Biochemist: The target is the endonuclease domain of Para-Rep C3, a CRESS-DNA virus Rep protein from Milk vetch dwarf C3 alphasatellite.

Its sequence: TVQSTCWVFTLNFKGEIPILPFNERVQYACWQHERVGHDHLQGFIQMKAQQSLGQMKAIIPGAHFEKMRALNSDQAKAYAMKEDTRIEGPWEYGKY

The starting minibinder, 69 residues long: MSPAELQQEFNEIMANAHLSPAEWSADEARRAGKSPDEVRRAYESVVRTFSERDGIPLEVYERRARLRQ

In silico complex, binder last:
Amino acid sequence: TVQSTCWVFTLNFKGEIPILPFNERVQYACWQHERVGHDHLQGFIQMKAQQSLGQMKAIIPGAHFEKMRALNSDQAKAYAMKEDTRIEGPWEYGKY
Amino acid sequence: MSPAELQQEFNEIMANAHLSPAEWSADEARRAGKSPDEVRRAYESVVRTFSERDGIPLEVYERRARLRQ
């Protein structure tokens, strides 16, 4: 199975912005509210240990995940925090 | 990997990720009873918007979409 510490995620939603209840297993996460056609959260998440896709889906139910190389983490973080596409946020958890 | 190769991989990853919102918009239109043409246009509008915002060529999104089928 695919495993990684670094992931990008997209969480489509309607209504109130979802609360993401991260815990100590997350090294760092950042995300923001964007709207292209409909509302979604665009984010980057870095785990303290390797995780499978299934484990990531347990952390953020309903989100789409893509594995991200650690070498691309700076770019993924910057992408999740782009001001020109932001409706609200960015929000952060942990320490990068 | 070269910087160019890393950038291309990043573009592929982001294009693939953005198909999720595009599919969601198409599903929403379908559930609202929109025509097949309206459903297709909802999907394509989202893809085109991401392509323009990110400077990732539309061809990349189209290739990723074909791979998901």

Where do they meet?

Structural biologist: The binder's first helix crosses target strands bearing V8, T10, N12, H64 and E66, and touches a target helix at Q75 and Y79. Its second helix reaches target E34, V36, Y79 and K82. All structures and outcomes here are computed, not measured. Each round is compared with the baseline, the best design so far.

Biochemist: What comes of Q7->S, N16->G and A17->N?

Structural biologist: In the first helix, Q7 hydrogen-bonds to target Q75 and N16 to target E66, while A17 grazes the strands. Predicted binding is far weaker, and no reliable pose emerges. Lost hydrogen bonds and glycine's tendency to loosen helices could both contribute.

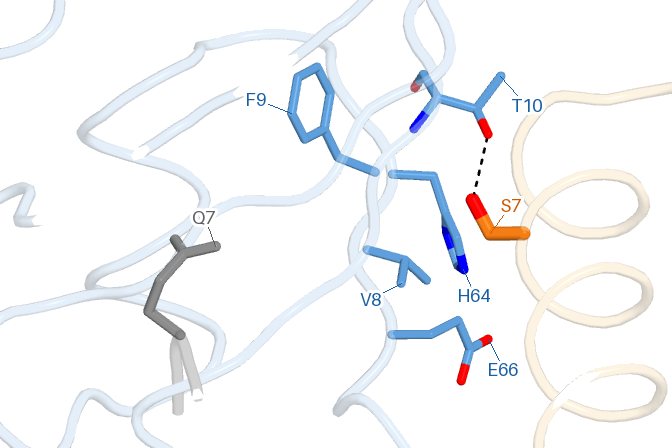
Q7->S with target V8, T10, H64 and E66, the old binder overlaid on the new pose; the old side chain is gray, the new orange and target residues blue. Throughout, dashed lines are the polar contacts of just the one model drawn; the text counts only contacts that most of the models share.

Biochemist: And A17->Q with S20->E?

Structural biologist: A17 makes little contact, whereas S20 hydrogen-bonds to target N12 and rests against H64. The pair ranks worse. Q17 reaches the strands, hydrogen-bonding to target T10, Q42 and the H64 backbone, while E20 bonds to H64 instead of N12. Binder W24 loses some packing, which may outweigh those gains.

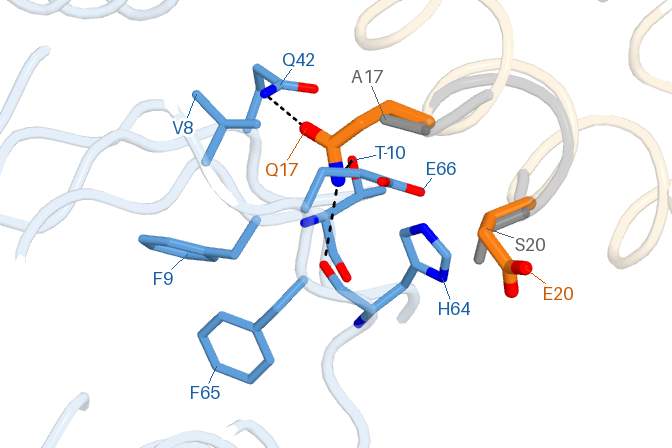
A17->Q and S20->E with target T10, Q42, H64 and E66.

Biochemist: What about F10->Q, N16->D and A17->L?

Structural biologist: F10 nestles among target M68, Q75, A76 and Y79, N16 bonds to E66, and A17 scarcely reaches the surface. Predicted binding is essentially unchanged. L17 covers target V8, F9, T10 and E66, perhaps offsetting two costs: Q10 keeps only Q75, and D16 puts negative charge beside E66.

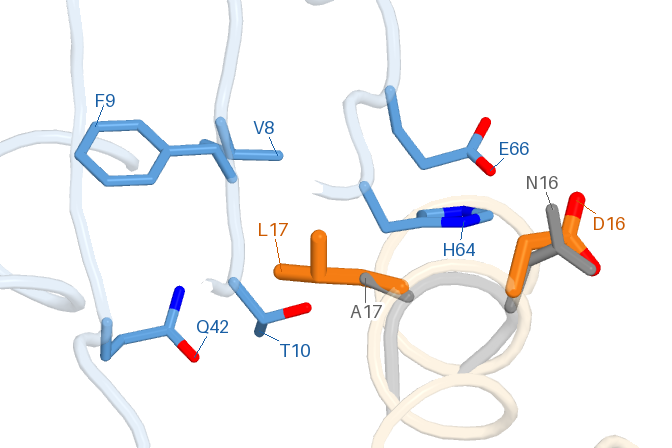
A17->L and N16->D with target V8, F9, T10 and E66.

Biochemist: How do E9->N and S20->L fare?

Structural biologist: E9, in the first helix, forms a salt bridge with target R69, and S20 contacts N12 and H64. The variant ranks far worse. N9 only brushes R69, and L20 keeps H64 but cannot hydrogen-bond through its side chain. Binder E28 also loses its bridge to target K14. These losses do not clearly explain so large a drop.

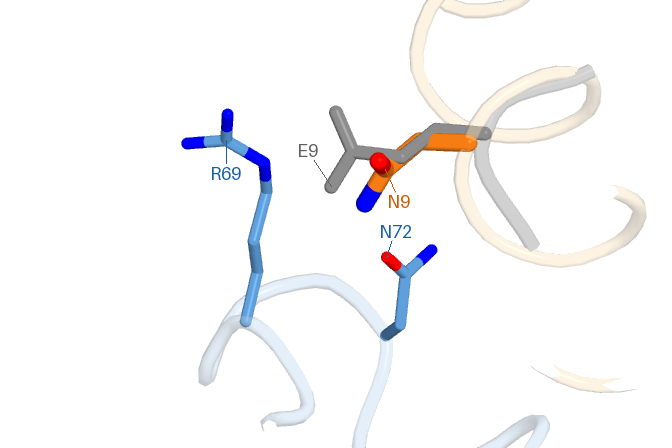
E9->N with target R69 and N72.

Biochemist: What happens with L6->T and W24->S?

Structural biologist: Along the first helix, L6 skims target N72, while W24 spreads over N12, F13, K14 and H38. The pair underperforms in silico. T6 picks up target L71, but S24 retains only N12. Serine is probably too small to replace the ring.

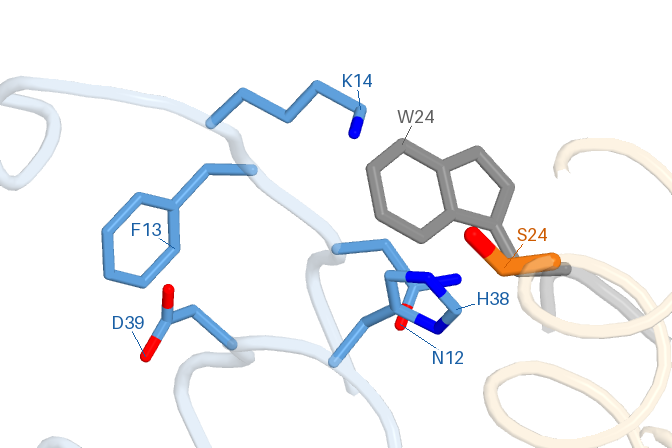
W24->S with target N12, F13, K14 and H38.

Biochemist: And M1->Y with V46->Y?

Structural biologist: M1, at the binder's tip, hardly meets target R69, and V46, in the second helix, sits against V36. This design is predicted to bind far more weakly, with no dependable placement. Tyrosine may be too bulky at 46, though neither substitution is isolated.

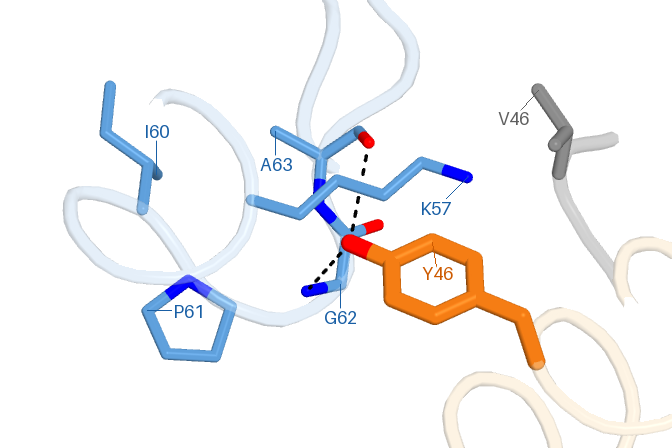
V46->Y with target K57, I60 and P61, the old binder overlaid on the new pose.

Biochemist: What do M14->N and P21->Y do?

Structural biologist: Both lie in the first helix, M14 against target V8 and Y79, P21 against T10. Predicted binding is stronger, and this becomes the baseline. N14 keeps only Y79, but Y21 contacts target T10, N12, V36, H38 and H40, hydrogen-bonding to H40 and the backbone of V36 and H38. Filling that space while removing a helix-straining proline plausibly drives the gain.

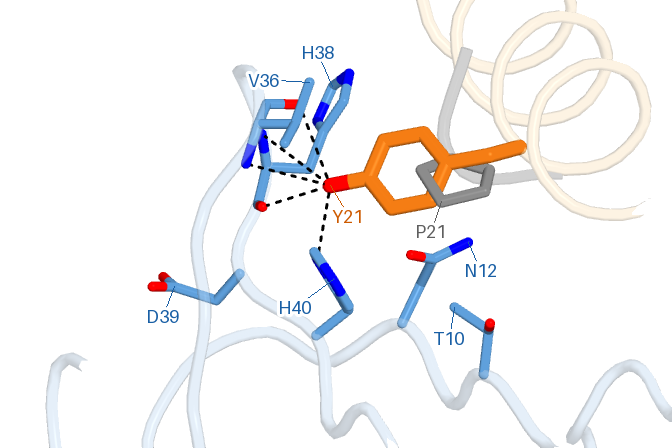
P21->Y with target T10, N12, V36, H38 and H40.

Biochemist: From there, what about A17->Q and W24->Y?

Structural biologist: A17 lightly brushes target H64 and E66, and W24 now lies on N12 and H38. The pair is predicted to bind more tightly and is carried forward. Y24 preserves those ring contacts, while Q17 reaches target V8 and T10 and hydrogen-bonds to Q42. Better strand coverage may help, suggesting that the earlier Q17 design suffered from E20 or its different surroundings.

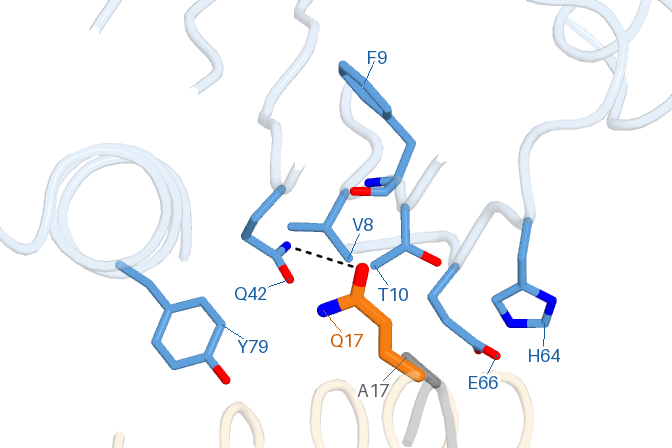
A17->Q with target V8, T10 and Q42.

Biochemist: How about S20->E, S25->Q and D54->Y?

Structural biologist: S20 now bonds to target H64, and S25, further along that helix, grazes H38. D54, in the second helix, hydrogen-bonds to target Y79 and pairs with K82. The combination ranks far worse and yields no trustworthy pose. Removing aspartate's charge is one possible cause, and glutamate at 20 another.

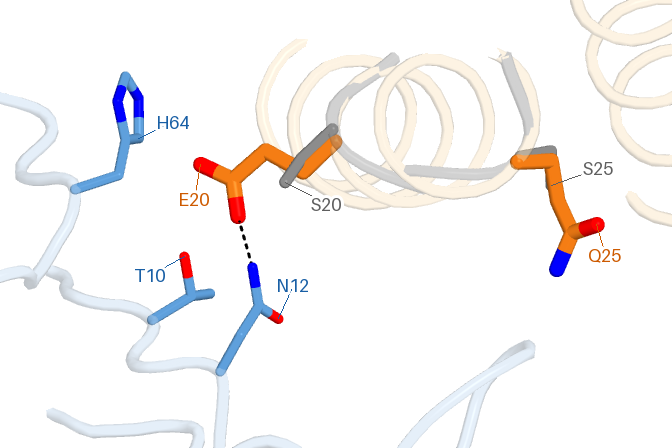
S20->E and S25->Q with target T10, N12 and H64, the old binder overlaid on the new pose.

Biochemist: And S25->E with D54->F?

Structural biologist: Again S25 starts at the edge of target H38, with D54 holding Y79 and K82. Predicted binding is much weaker, and the placement is uncertain. Both rounds put a ring where a small acid met a lysine, which points toward 54, although both also change 25.

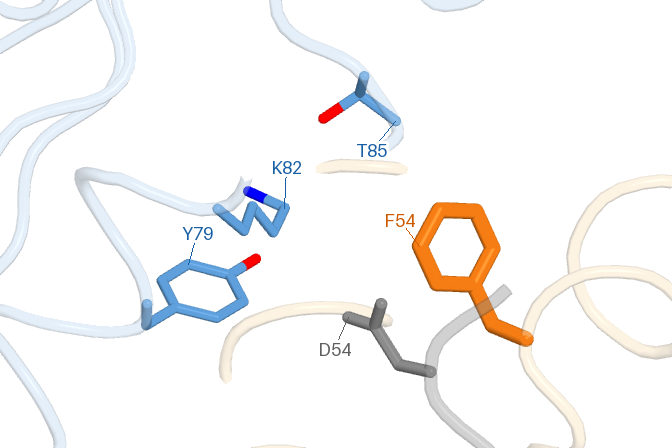
D54->F with target Y79, K82 and T85.

Biochemist: What follows from Q17->A and Y21->P?

Structural biologist: Q17 contacts target V8, T10 and Q42, and Y21 engages V36, H38 and H40. Restoring the original residues is predicted to weaken binding greatly, leaving no convincing pose. The starting design accommodated both, so they may be less tolerable alongside binder N14 and Y24.

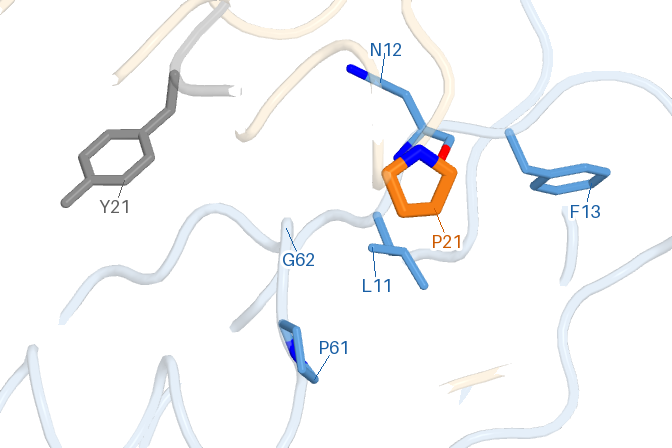
Y21->P with target L11, N12, F13 and P61, the old binder overlaid on the new pose.

Biochemist: What about F10->W and Y24->I?

Structural biologist: F10 lies against target Q75, A76 and Y79, and Y24 against N12 and H38. This ranks worse. W10 keeps its partners and adds target V8, but I24 scarcely reaches N12, and binder E28 loses its bridge to K14. Losing the ring at 24 seems the likelier cost.

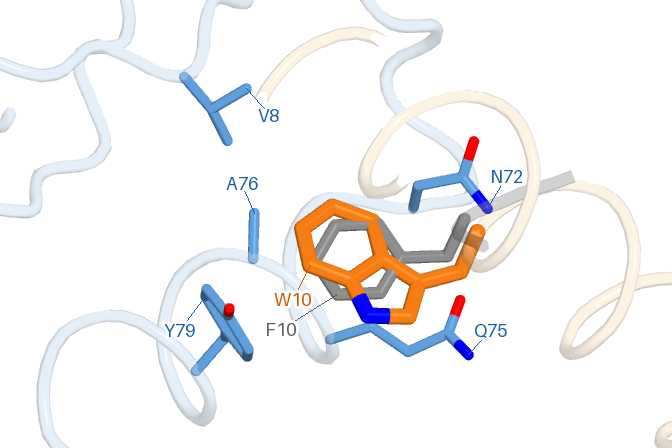
F10->W with target V8, Q75, A76 and Y79.

Biochemist: And Q17->A, Y21->V and R31->A?

Structural biologist: Q17 sits on the target strands and Y21 reaches the V36 loop, while R31, in the first helix, has no lasting contact. The ranking is about the same. A17 makes little contact and A31 no steady one, but V21 touches target H40, and binder F10 regains M68. Since A17 fared so poorly with proline at 21, avoiding proline may matter more than tyrosine's hydrogen bonds. The baseline keeps Q17 and Y21.

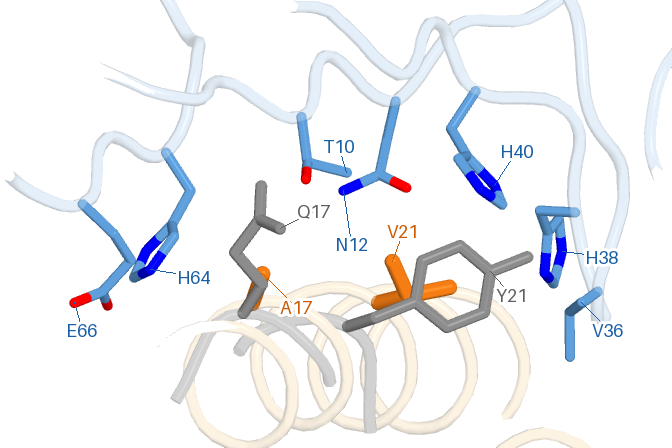
Y21->V and Q17->A with target T10, V36, H40 and H64.

Biochemist: How do E9->H and N16->F do?

Structural biologist: E9 pairs with target R69, and N16 hydrogen-bonds to E66. The design heavily underperforms in silico, without a credible pose. Phenylalanine cannot replace that hydrogen bond and may sit poorly against an acid, though H9 could share the blame.

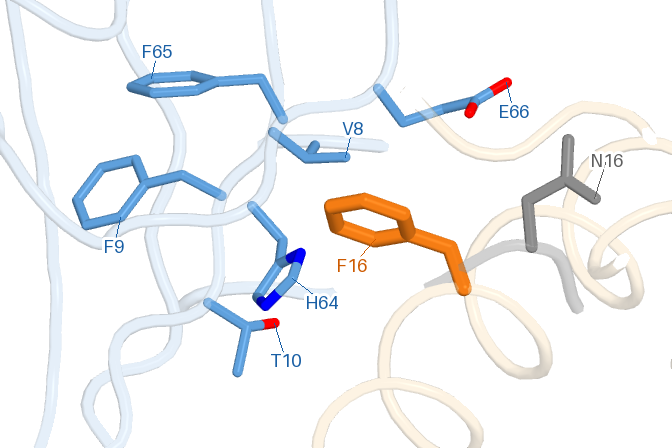
N16->F with target H64, F65 and E66.

Biochemist: What comes of N14->I, Q17->I and S20->W?

Structural biologist: N14 touches target Y79, Q17 meets V8, T10 and Q42, and S20 bonds to H64. Predicted binding is slightly stronger, making this the baseline. I14 keeps Y79, I17 lies on target V8 and E66, and W20 covers T10, N12 and H64. Binder Y21 also regains its bond to H40. Broader nonpolar packing may just outweigh the hydrogen bonds surrendered.

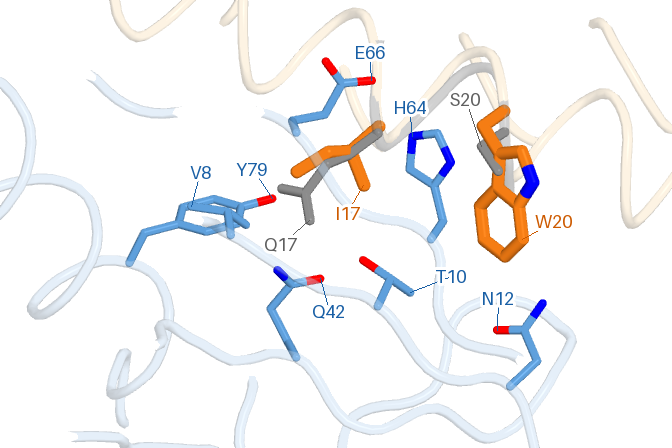
Q17->I and S20->W with target V8, T10, N12, H64 and E66.

Biochemist: And I14->M with S25->Q?

Structural biologist: I14 rests on target Y79, and S25 now hydrogen-bonds to H38. The pair is predicted to bind more weakly. M14 still meets Y79, and Q25 touches H38 and bonds to the target's V36 backbone, while binder I13 loses E66. The contacts offer no clear explanation.

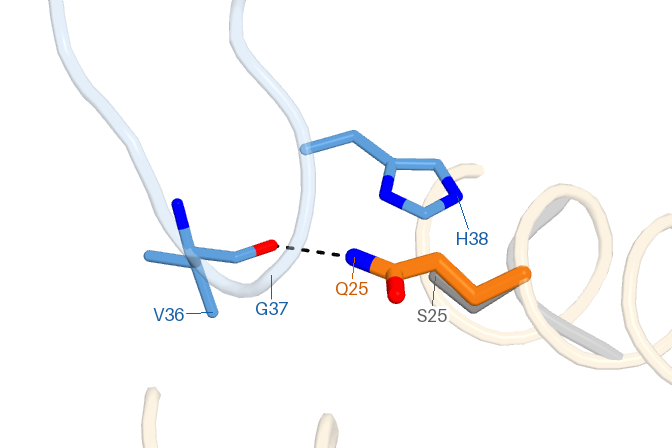
S25->Q with target V36, G37 and H38.

Biochemist: What about E9->Y and S25->T?

Structural biologist: E9 makes its salt bridge to target R69, and S25 its bond to H38. Predicted binding holds roughly level, so the baseline stays. Y9 lies against target R69 and N72, while T25 keeps the hydrogen bond and adds packing. The salt bridge appears replaceable, at least in this pairing.

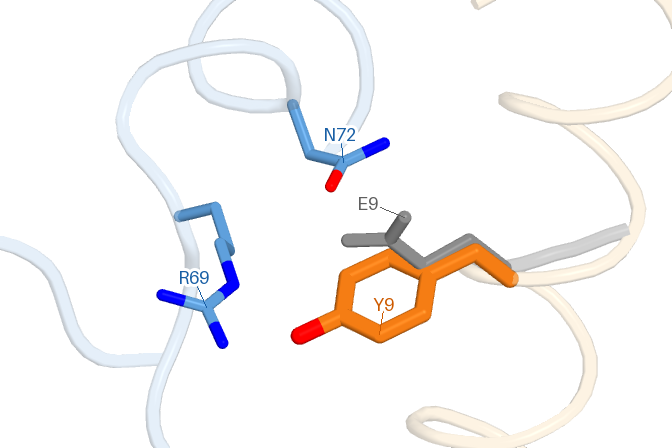
E9->Y with target R69 and N72.

Biochemist: How do Y24->S and F50->D fare?

Structural biologist: Y24 covers target N12 and H38, and F50, in the second helix, leans on V36. The variant ranks far worse. S24 hydrogen-bonds to N12, D50 hardly reaches V36, and binder Y21 loses its hold on V36 too. Small polar residues probably leave this target loop poorly covered.

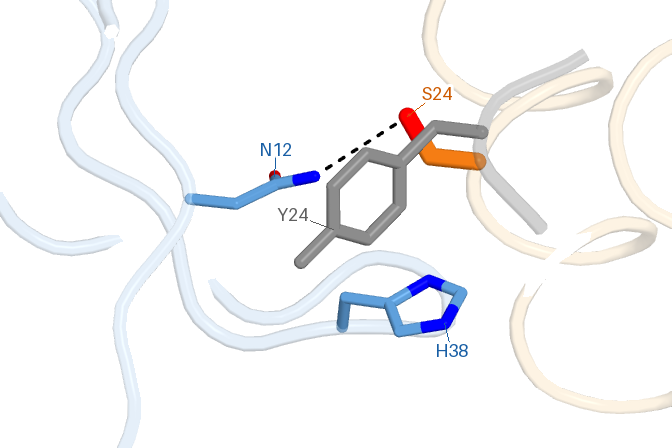
Y24->S with target N12 and H38.

Biochemist: Which design ranks best overall?

Structural biologist: The one carrying M14->I, A17->I, S20->W, P21->Y and W24->Y relative to the start. It is predicted to bind far more tightly than the starting design, with a confidently modelled interface.

Its sequence: MSPAELQQEFNEIIANIHLWYAEYSADEARRAGKSPDEVRRAYESVVRTFSERDGIPLEVYERRARLRQ

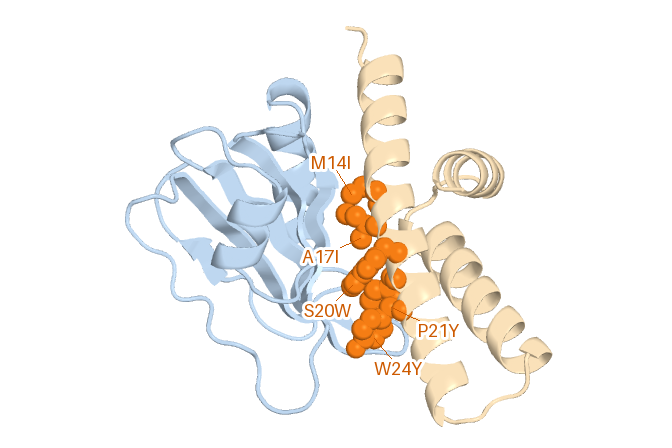
The final complex, with the target pale blue, the binder pale orange and side chains that differ from the start as orange spheres.

Biochemist: So what does this target want from a binder?

Structural biologist: The predictions favor a helix that covers the target strands and neighboring loop with substantial side chains, though substitutions came in groups, so individual preferences are inferences. On the binder, that means isoleucine or glutamine at 17 reaching target V8, tryptophan at 20 over T10, N12 and H64, and a ring at 24 against N12 and H38. Tyrosine at 21 fits against the target's V36 loop, although valine appears tolerable.

Around that core, they favor nonpolar packing from binder F10 and I14 on target Y79, I13 on M68, and F50 on V36. The favored design also keeps polar partners: binder N16 by target E66, serine at 25 by H38, E28 by K14, R53 by E34, and D54 by Y79 and K82. Threonine at 25 and tyrosine at 9 seem acceptable together.

The predictions argue against proline at 21, a nonaromatic residue at 24 and glutamate at 20. More tentatively, they disfavor glycine or phenylalanine at 16, glutamine at 25, aspartate at 50, and bulky rings at 46 or 54.